# Designing an antibody Fv against a DUF2513 domain-containing protein

Target, a DUF2513 domain-containing protein from Bacillota: MKLNINCVRDTLIALENMSSLEDGLTPKYLSIEDFENNQNTSKYSKKEIVYTLKKLKEGGLIIANFQYADNELYMATITELTYEGHQYLETISNSKIFDMAMNKLDELGSGVTLDILKALCTKLLKEKLGL

Starting Fv, heavy chain (HC) and light chain (LC), each numbered sequentially: VH: EVQLVQSGAEVKKPGASVKVSCKASGYTFTKSSFYWVRQAPGQGLEWIGEIFGSSNITNFNEKFKSRATLTVDTSTSTAYLELSSLRSEDTAVYYCARGGKYLYWGQGTLVTVSS VL: DIQMTQSPSSLSASVGDRVTITCKASQNIFGFLAWFQQKPGKAPKGLIRSASELESGVPSRFSGSGSGTDFTLTISSLQPEDFATYYCQQFFSLPQTFGQGTKVEIK

Here is the predicted structure of the unmutated complex.
């Protein structure tokens, strides 16, 4: 299954918007279903959302737990972006820069990673916006 | 089938401007950049700049930024390079090329700058 | 700017030989590399996109490999029509840059 960079960005935006502290200090725990119902991520299949969330956790961008029974995923708990996740989202959040990165990643084809997407957006931010 | 067809050869005097066209056919203009490359006689390839077909966002090699203008006409699927203040060292074959999923080049446009 | 250095600058080989051309980037360009063939008096022709993906209509004797900074174009069995100059190009960083070219001559 290939990483969908639109799903990556939309999932990070959705998590940023949905994450909160309840009753002042208690983190809100999110499920896969919360992403299935979120405006930004409802257009993706459950399999694609789960795959994206797993890769974001592996990349250190989100805090999440995935629990398995009988070799099948039976529960996921997602709470927040990590510090690196916030920085990553800031890097890829500009829609013009992201669209330009999408064009170059289409040329690359296979082998797209979170590191490549970040590196490309970082270069484009400096080259187009002086950041 | 994707094709890039460029305008014909041009002879110019120093200080003039030239405008080279590149008409694309056989694909949707919106998903790729067009870039311009030149090749002086007996020399290698030099990237001039690029333009994204749907957004008109441009990027230039700093060497050309003050003299080059890139435009697109999406209704005709045609990209344009205009180079002003021509010098004899601008004598070259100018190519348009498509990035993205396809590596296509136009046939080239010879621009000769001489007194 | 990212410098692209090709080796060798030229070579001579016989029909049927295996030819290898290398391209080194001065910085990590991941897989954002393309290879082009140019015959005298003609426009460049795309051979390999994204370091290793063969363009449509290109003979299977051409292959590309590498990632990061070190890339290789291989012609497994050189043919007379492969007389040309070969260029690599990075498209990761602005400005996009080309190698200086490798001229392949048939003995």

None of these binders has been made or tested, and all structures and binding effects are predictions.

## Round 1

The starting design is the first template, and the mutations are LC Phe30Val + Phe92Ile. LC Phe30, in CDR-L1, rests on target Ile116 and Ala119, while LC Phe92, in CDR-L3, lies against target Ala119, Leu120 and Lys123.

The pair is predicted to weaken binding sharply, leaving no reliable model of the complex. Both replacements are hydrophobic, but they probably cover less of this helical surface than the rings do.

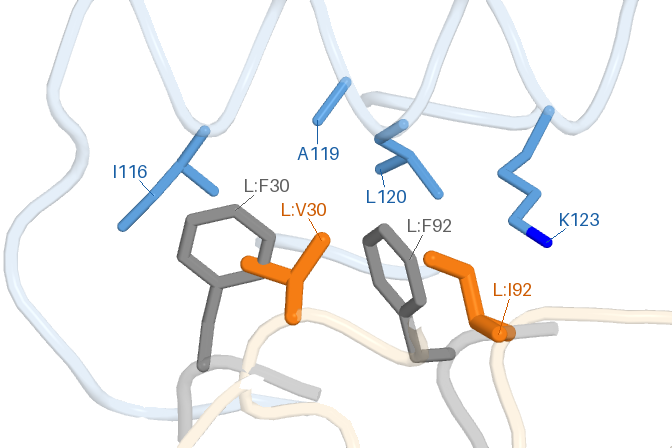
LC Phe30Val + Phe92Ile near target Ile116, Ala119, Leu120 and Lys123, with old side chains gray, new ones orange and target residues blue. The close-ups each come from a single predicted structure, whose polar contacts are dashed; a bond that most other predictions lack is treated as absent in the text.

## Round 2

HC Gly99Ala + LC Leu94Ile alters both CDR3 loops. HC Gly99 only grazes target Glu107. LC Leu94 packs against target Glu127 and hydrogen-bonds to it through its own backbone.

This variant is predicted to boost binding and becomes the template. HC Ala99 now packs on target Glu107, and LC Ile94 keeps the leucine's contacts. The added methyl may fill a small gap, though either mutation could be responsible.

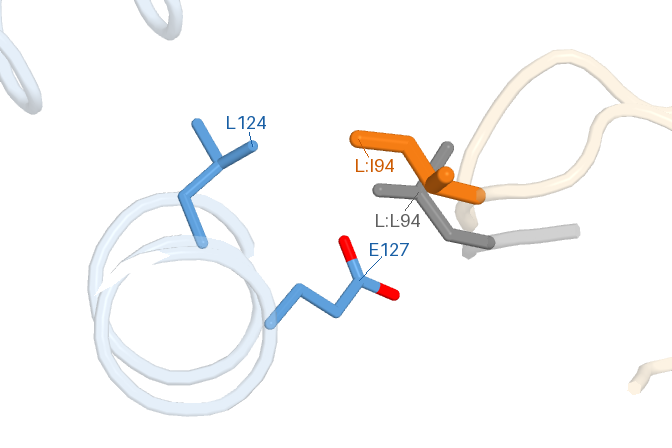
LC Leu94Ile beside target Leu124 and Glu127.

## Round 3

Next comes HC Lys31Tyr + Phe52Tyr + Lys101Arg. HC Phe52, in CDR-H2, sits on target Met100 and Asn103. HC Lys31 and Lys101 just brush target Asn103 and Asp106, respectively.

Predicted binding is essentially unchanged, so the template stays. HC Tyr52 packs as the phenylalanine does, presumably because the ring is conserved, and the other two positions remain peripheral.

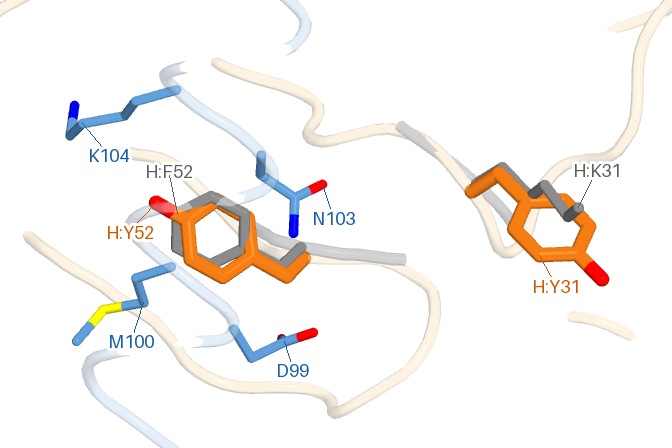
HC Phe52Tyr + Lys31Tyr with target Asp99, Met100, Asn103 and Lys104.

## Round 4

HC Lys31Tyr returns, now as HC Lys31Tyr + LC Phe91Tyr. HC Lys31 lies at the fringe near target Asn103, whereas LC Phe91 packs against target Glu107 and Leu108.

The combination is predicted to diminish binding severely, and no dependable pose emerges. Since HC Tyr31 is tolerated in round 3, suspicion falls on LC Tyr91. Its hydroxyl may be hard to accommodate among this template's neighboring residues, but there are no contacts to confirm that.

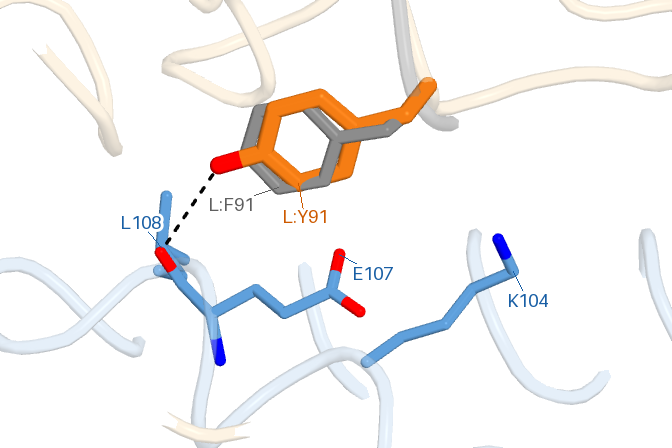
LC Phe91Tyr next to target Lys104, Glu107 and Leu108.

## Round 5

The mutations are HC Ile57Tyr + LC Ile94Asp + Gln96Trp. HC Ile57 packs on target Lys96 and Met100, LC Ile94 has its packing and backbone hydrogen bond with target Glu127, and LC Gln96 hardly reaches target Lys104.

Together they are predicted to weaken binding greatly, with no well-defined complex. An aspartate beside target Glu127 could be repelled, and either new aromatic could crowd the interface.

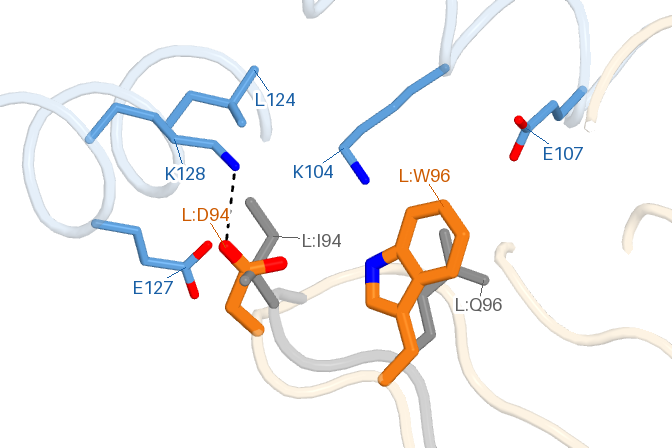
LC Ile94Asp + Gln96Trp among target Lys104, Glu107, Leu124, Glu127 and Lys128.

## Round 6

LC Phe30Gly + Gly31Arg + Ser50Thr changes CDR-L1 and CDR-L2. LC Phe30 covers target Ile116 and Ala119, and LC Gly31 skims target Leu108. LC Ser50 packs on that leucine and hydrogen-bonds to its backbone.

These mutations are predicted to diminish binding steeply, and the Fv cannot be placed with confidence. Plausibly, glycine leaves a hydrophobic patch bare, while arginine and threonine add bulk where the target's helix runs into a loop.

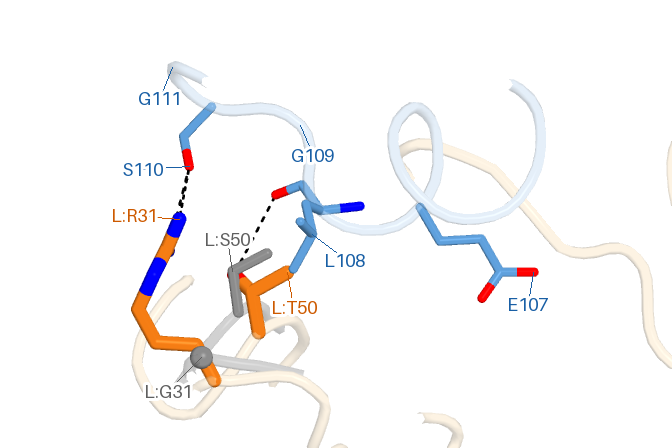
LC Ser50Thr + Gly31Arg by target Glu107, Leu108, Gly109, Ser110 and Gly111.

## Round 7

This round tries HC Ser33Lys + LC Arg49Phe + Ser50Ala. HC Ser33 makes glancing contact with target Glu107. LC Arg49, a framework residue, packs on that glutamate and hydrogen-bonds to its backbone, as LC Ser50 does with target Leu108.

The set is predicted to weaken binding drastically, without a credible pose. Neither new LC side chain can donate a hydrogen bond, which may leave the carbonyls at the helix end unpartnered. The long HC lysine may also fit poorly.

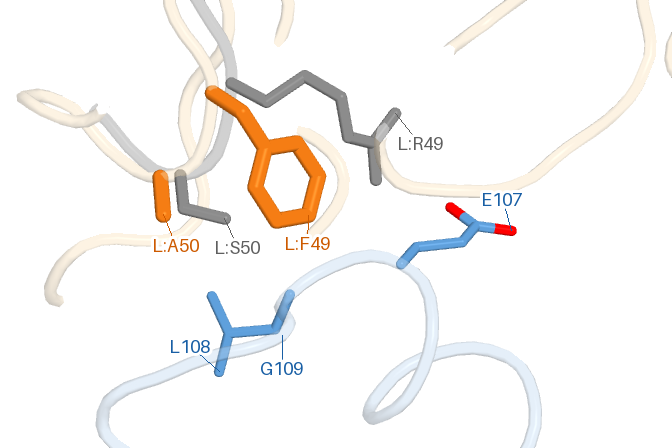
LC Ser50Ala + Arg49Phe, laid onto the template's pose, with target Glu107, Leu108 and Gly109.

## Round 8

In LC Phe32Val + Phe91Asp, two rings are replaced. LC Phe32 spans target Lys104, Leu108, Ile116 and Leu120, and LC Phe91 adjoins target Glu107 and Leu108.

The change is predicted to diminish binding heavily, and no convincing complex forms. Valine is probably too short to bridge these helical segments, and aspartate would put a negative charge near target Glu107.

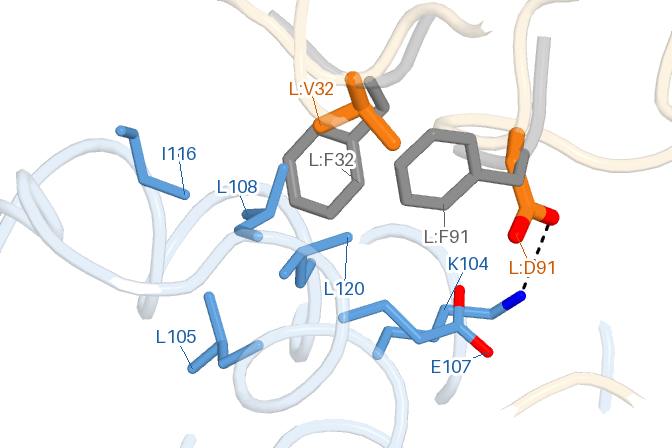
LC Phe32Val + Phe91Asp with target Lys104, Leu105, Glu107, Leu108, Ile116 and Leu120.

## Round 9

HC Lys31Arg + LC Phe32Thr pairs a position that scarcely meets target Asn103 with the ring lying across target Lys104, Leu108, Ile116 and Leu120.

This is predicted to weaken binding by a wide margin, again leaving the pose uncertain. The HC mutation is conservative and peripheral, so the likelier cause is the small, polar LC Thr32 facing a largely hydrophobic patch.

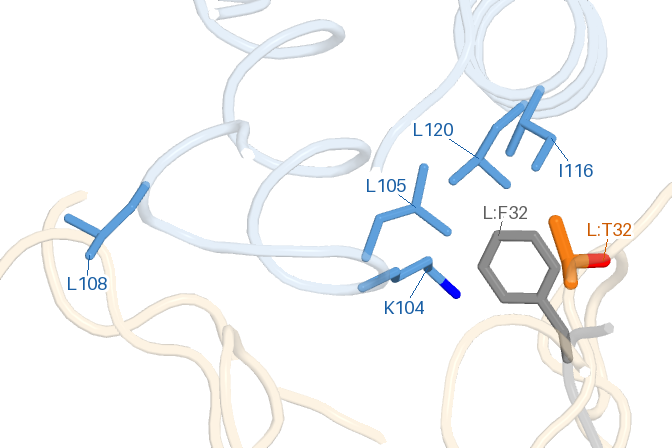
LC Phe32Thr facing target Lys104, Leu105, Leu108, Ile116 and Leu120.

## Round 10

Here the variant is HC Lys31Tyr + Phe52Tyr + LC Gln96Arg. HC Phe52 packs on target Met100 and Asn103, while HC Lys31 and LC Gln96 lightly touch target Asn103 and Lys104, respectively.

It is predicted to strengthen binding and takes over as the template. The tyrosines keep the old contacts, and LC Arg96 forms a salt bridge with target Glu107. The gain comes despite losing HC Glu50's salt bridge to target Lys104 and HC Ala99's packing on target Glu107. The same tyrosines bring no predicted gain in round 3, so the new charge pair is the likeliest explanation.

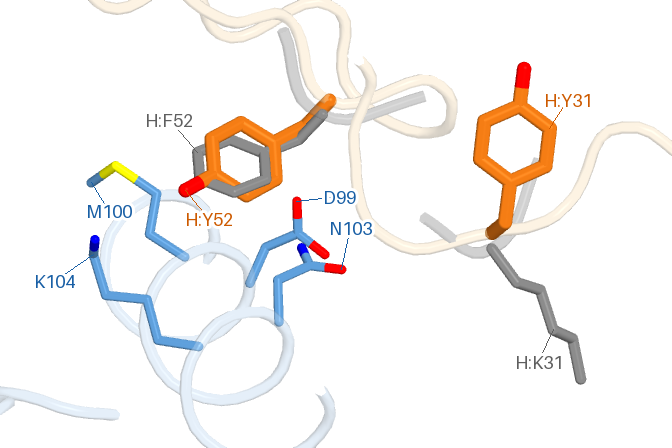
HC Phe52Tyr + Lys31Tyr alongside target Asp99, Met100, Asn103 and Lys104.

## Round 11

The mutations are LC Phe32Ile + Phe92Trp + Ile94Pro. LC Phe32 now contacts target Leu105 as well as Lys104, Leu108, Ile116 and Leu120. LC Phe92 lies on target Ala119, Leu120 and Lys123. LC Ile94 packs on target Leu124 and Glu127, retaining its backbone hydrogen bond to the latter.

The trio is predicted to diminish binding markedly, with no trustworthy pose. Each mutation could contribute: isoleucine lacks the ring's breadth, tryptophan may be too large, and proline has no backbone NH to offer a glutamate.

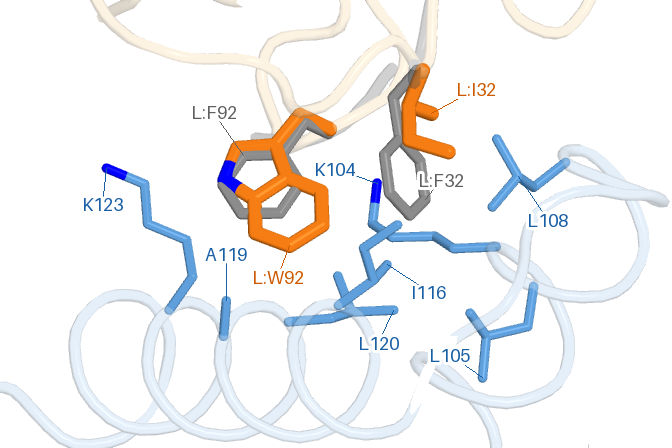
LC Phe32Ile + Phe92Trp, laid onto the template's pose, with target Lys104, Leu105, Leu108, Ile116, Ala119, Leu120 and Lys123.

## Round 12

Next is HC Ser33Thr + LC Phe91Tyr + Pro95Thr. HC Ser33 grazes target Asn103. LC Phe91 packs on target Glu107 and Leu108, with a hydrogen bond from its backbone to target Lys104. LC Pro95 has no consistent target contact.

These mutations are predicted to boost binding, and all three enter the template. HC Thr33 hydrogen-bonds to target Asn103. LC Tyr91 gives up packing on target Leu108 but adds a hydrogen bond to the backbone of target Glu107. Elsewhere, HC Ala99 regains target Glu107, the LC Ser93 backbone bonds to target Lys104, and LC Ile94 reaches target Lys128.

The contrast with round 4 suggests that LC Tyr91 depends on its surroundings. LC Thr95, though still clear of the target, may let the loop adjust, or LC Arg96 may help. No single mutation can be credited.

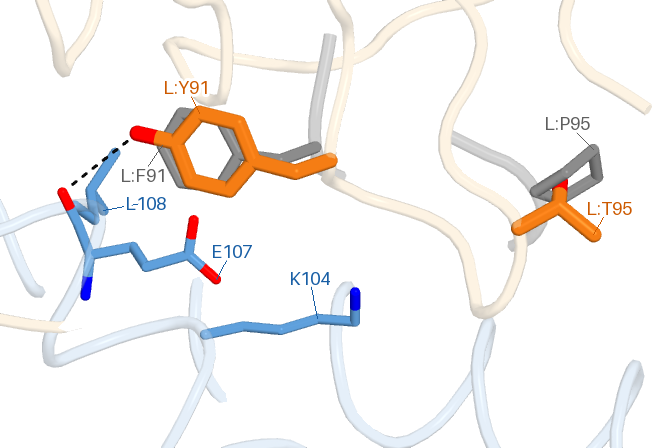
LC Phe91Tyr + Pro95Thr near target Lys104, Glu107 and Leu108.

## Round 13

HC Phe34Tyr + Asn56Leu + Lys101Arg changes each HC CDR. Of the old residues, only HC Lys101 reaches the target, brushing Asp106.

Predicted binding holds level, and the template is retained. HC Arg101 skims target Asp106 and Gly109 while the others stay out of contact, which probably explains the lack of effect.

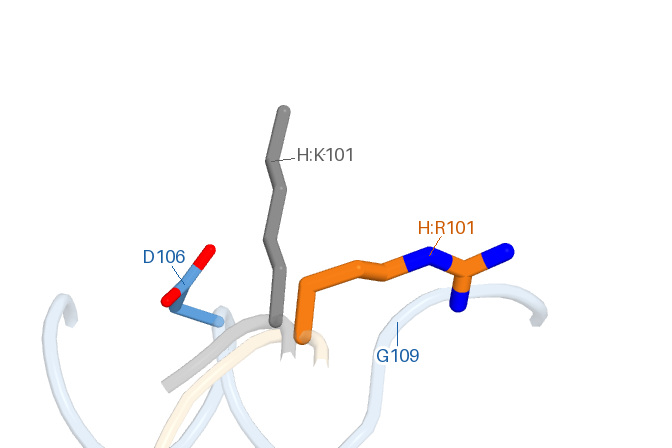
HC Lys101Arg beside target Asp106 and Gly109.

## Round 14

The variant is HC Lys101Arg + Leu103Thr + LC Phe30Tyr. HC Lys101 just touches target Asp106, HC Leu103 has no lasting target contact, and LC Phe30 rests on target Ala119.

No appreciable change in binding is predicted, so nothing carries forward. The contacts are the same, and LC Tyr30 seems to serve as well as phenylalanine because it keeps the ring.

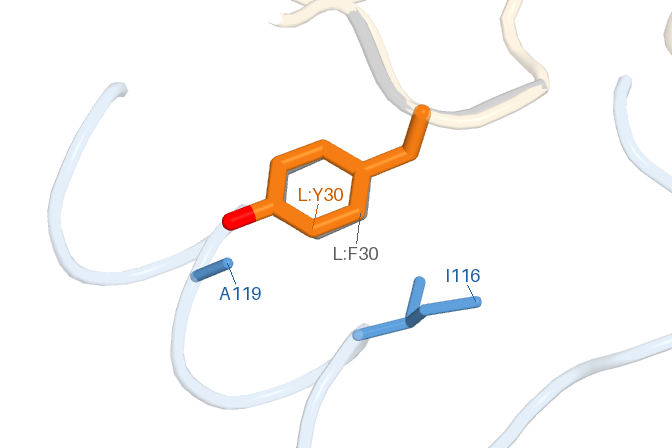
LC Phe30Tyr with target Ile116 and Ala119.

## Round 15

LC Phe32Met + Phe92Leu swaps two rings for flexible hydrophobic side chains. LC Phe32 covers target Lys104, Leu105, Leu108, Ile116 and Leu120, and LC Phe92 covers target Ala119, Leu120 and Lys123.

The swap is predicted to weaken binding substantially. LC Met32 retains only target Lys104 and Leu120, and LC Leu92 loses target Ala119. HC Thr33's hydrogen bond to target Asn103 also disappears, although LC Ile2 picks up target Lys123. Hydrophobicity alone appears insufficient without the rings' broad faces.

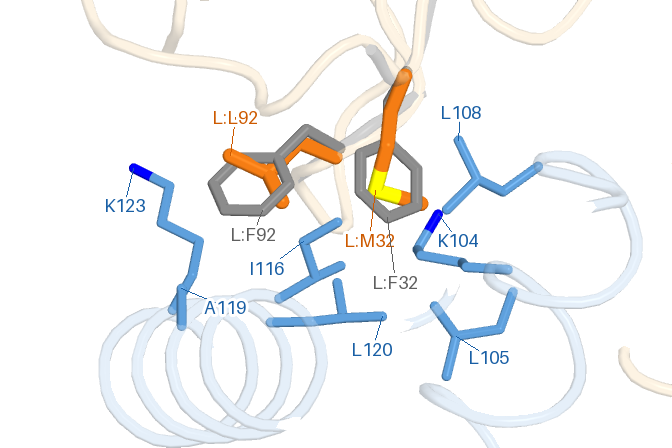
LC Phe32Met + Phe92Leu against target Lys104, Leu105, Leu108, Ile116, Ala119, Leu120 and Lys123.

## Round 16

In HC Phe29Pro + LC Phe30Tyr, the HC phenylalanine makes no regular contact with the target, and the LC one packs on target Ala119.

Binding is predicted to stay about the same, and the template stands. HC Pro29 remains out of contact. LC Tyr30 packs on target Ile116 as well as Ala119, again suggesting that either ring suits this spot.

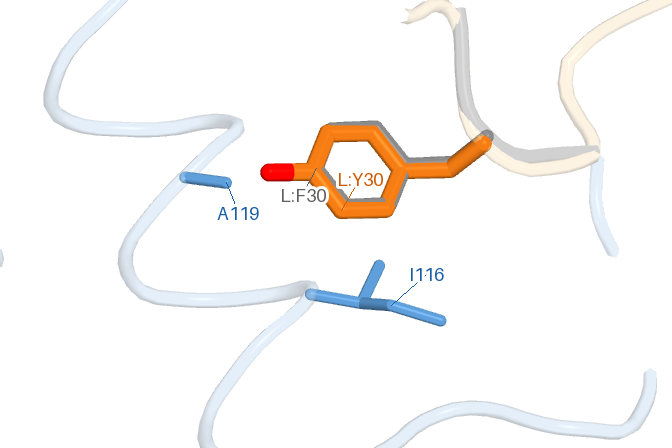
LC Phe30Tyr next to target Ile116 and Ala119.

## The best design

The round 12 template is the best overall and is predicted to bind far more strongly than the starting Fv, with a confidently modelled interface. It carries HC Lys31Tyr + Ser33Thr + Phe52Tyr + Gly99Ala and LC Phe91Tyr + Leu94Ile + Pro95Thr + Gln96Arg.

Final sequence: VH: EVQLVQSGAEVKKPGASVKVSCKASGYTFTYSTFYWVRQAPGQGLEWIGEIYGSSNITNFNEKFKSRATLTVDTSTSTAYLELSSLRSEDTAVYYCARAGKYLYWGQGTLVTVSS VL: DIQMTQSPSSLSASVGDRVTITCKASQNIFGFLAWFQQKPGKAPKGLIRSASELESGVPSRFSGSGSGTDFTLTISSLQPEDFATYYCQQYFSITRTFGQGTKVEIK

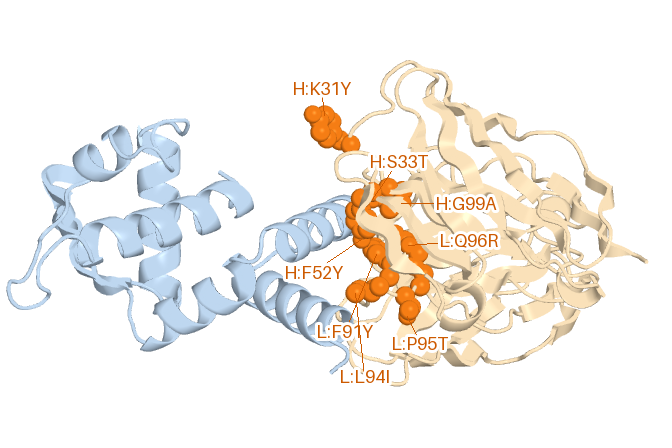
The final complex, with the target pale blue, the binder pale orange and side chains that differ from the start as orange spheres.

## What this target wants

The predictions favor aromatic cover for the hydrophobic surface formed by target Leu105, Leu108, Ile116, Ala119 and Leu120. That means phenylalanine at LC 32 and 92, and phenylalanine or tyrosine at LC 30. On the HC side, either ring at position 52 packs on target Met100, with Ile57 alongside.

Around target Glu107, they favor arginine at LC 96 for a salt bridge, alanine at HC 99, and tyrosine at LC 91 in the company of LC Thr95, LC Arg96 and HC Thr33, which bonds to target Asn103. LC Arg49 and Ser50 supply hydrogen bonds to the backbone at the helix end, and LC 94 suits a branched hydrophobic residue whose backbone can bond to target Glu127.

They argue against losing the LC rings, placing aspartate near target Glu107 or Glu127, putting proline at LC 94, or removing the donors at LC 49 and 50, although each was tried only alongside other mutations. Changes at the margins, such as HC Lys101Arg, make little predicted difference.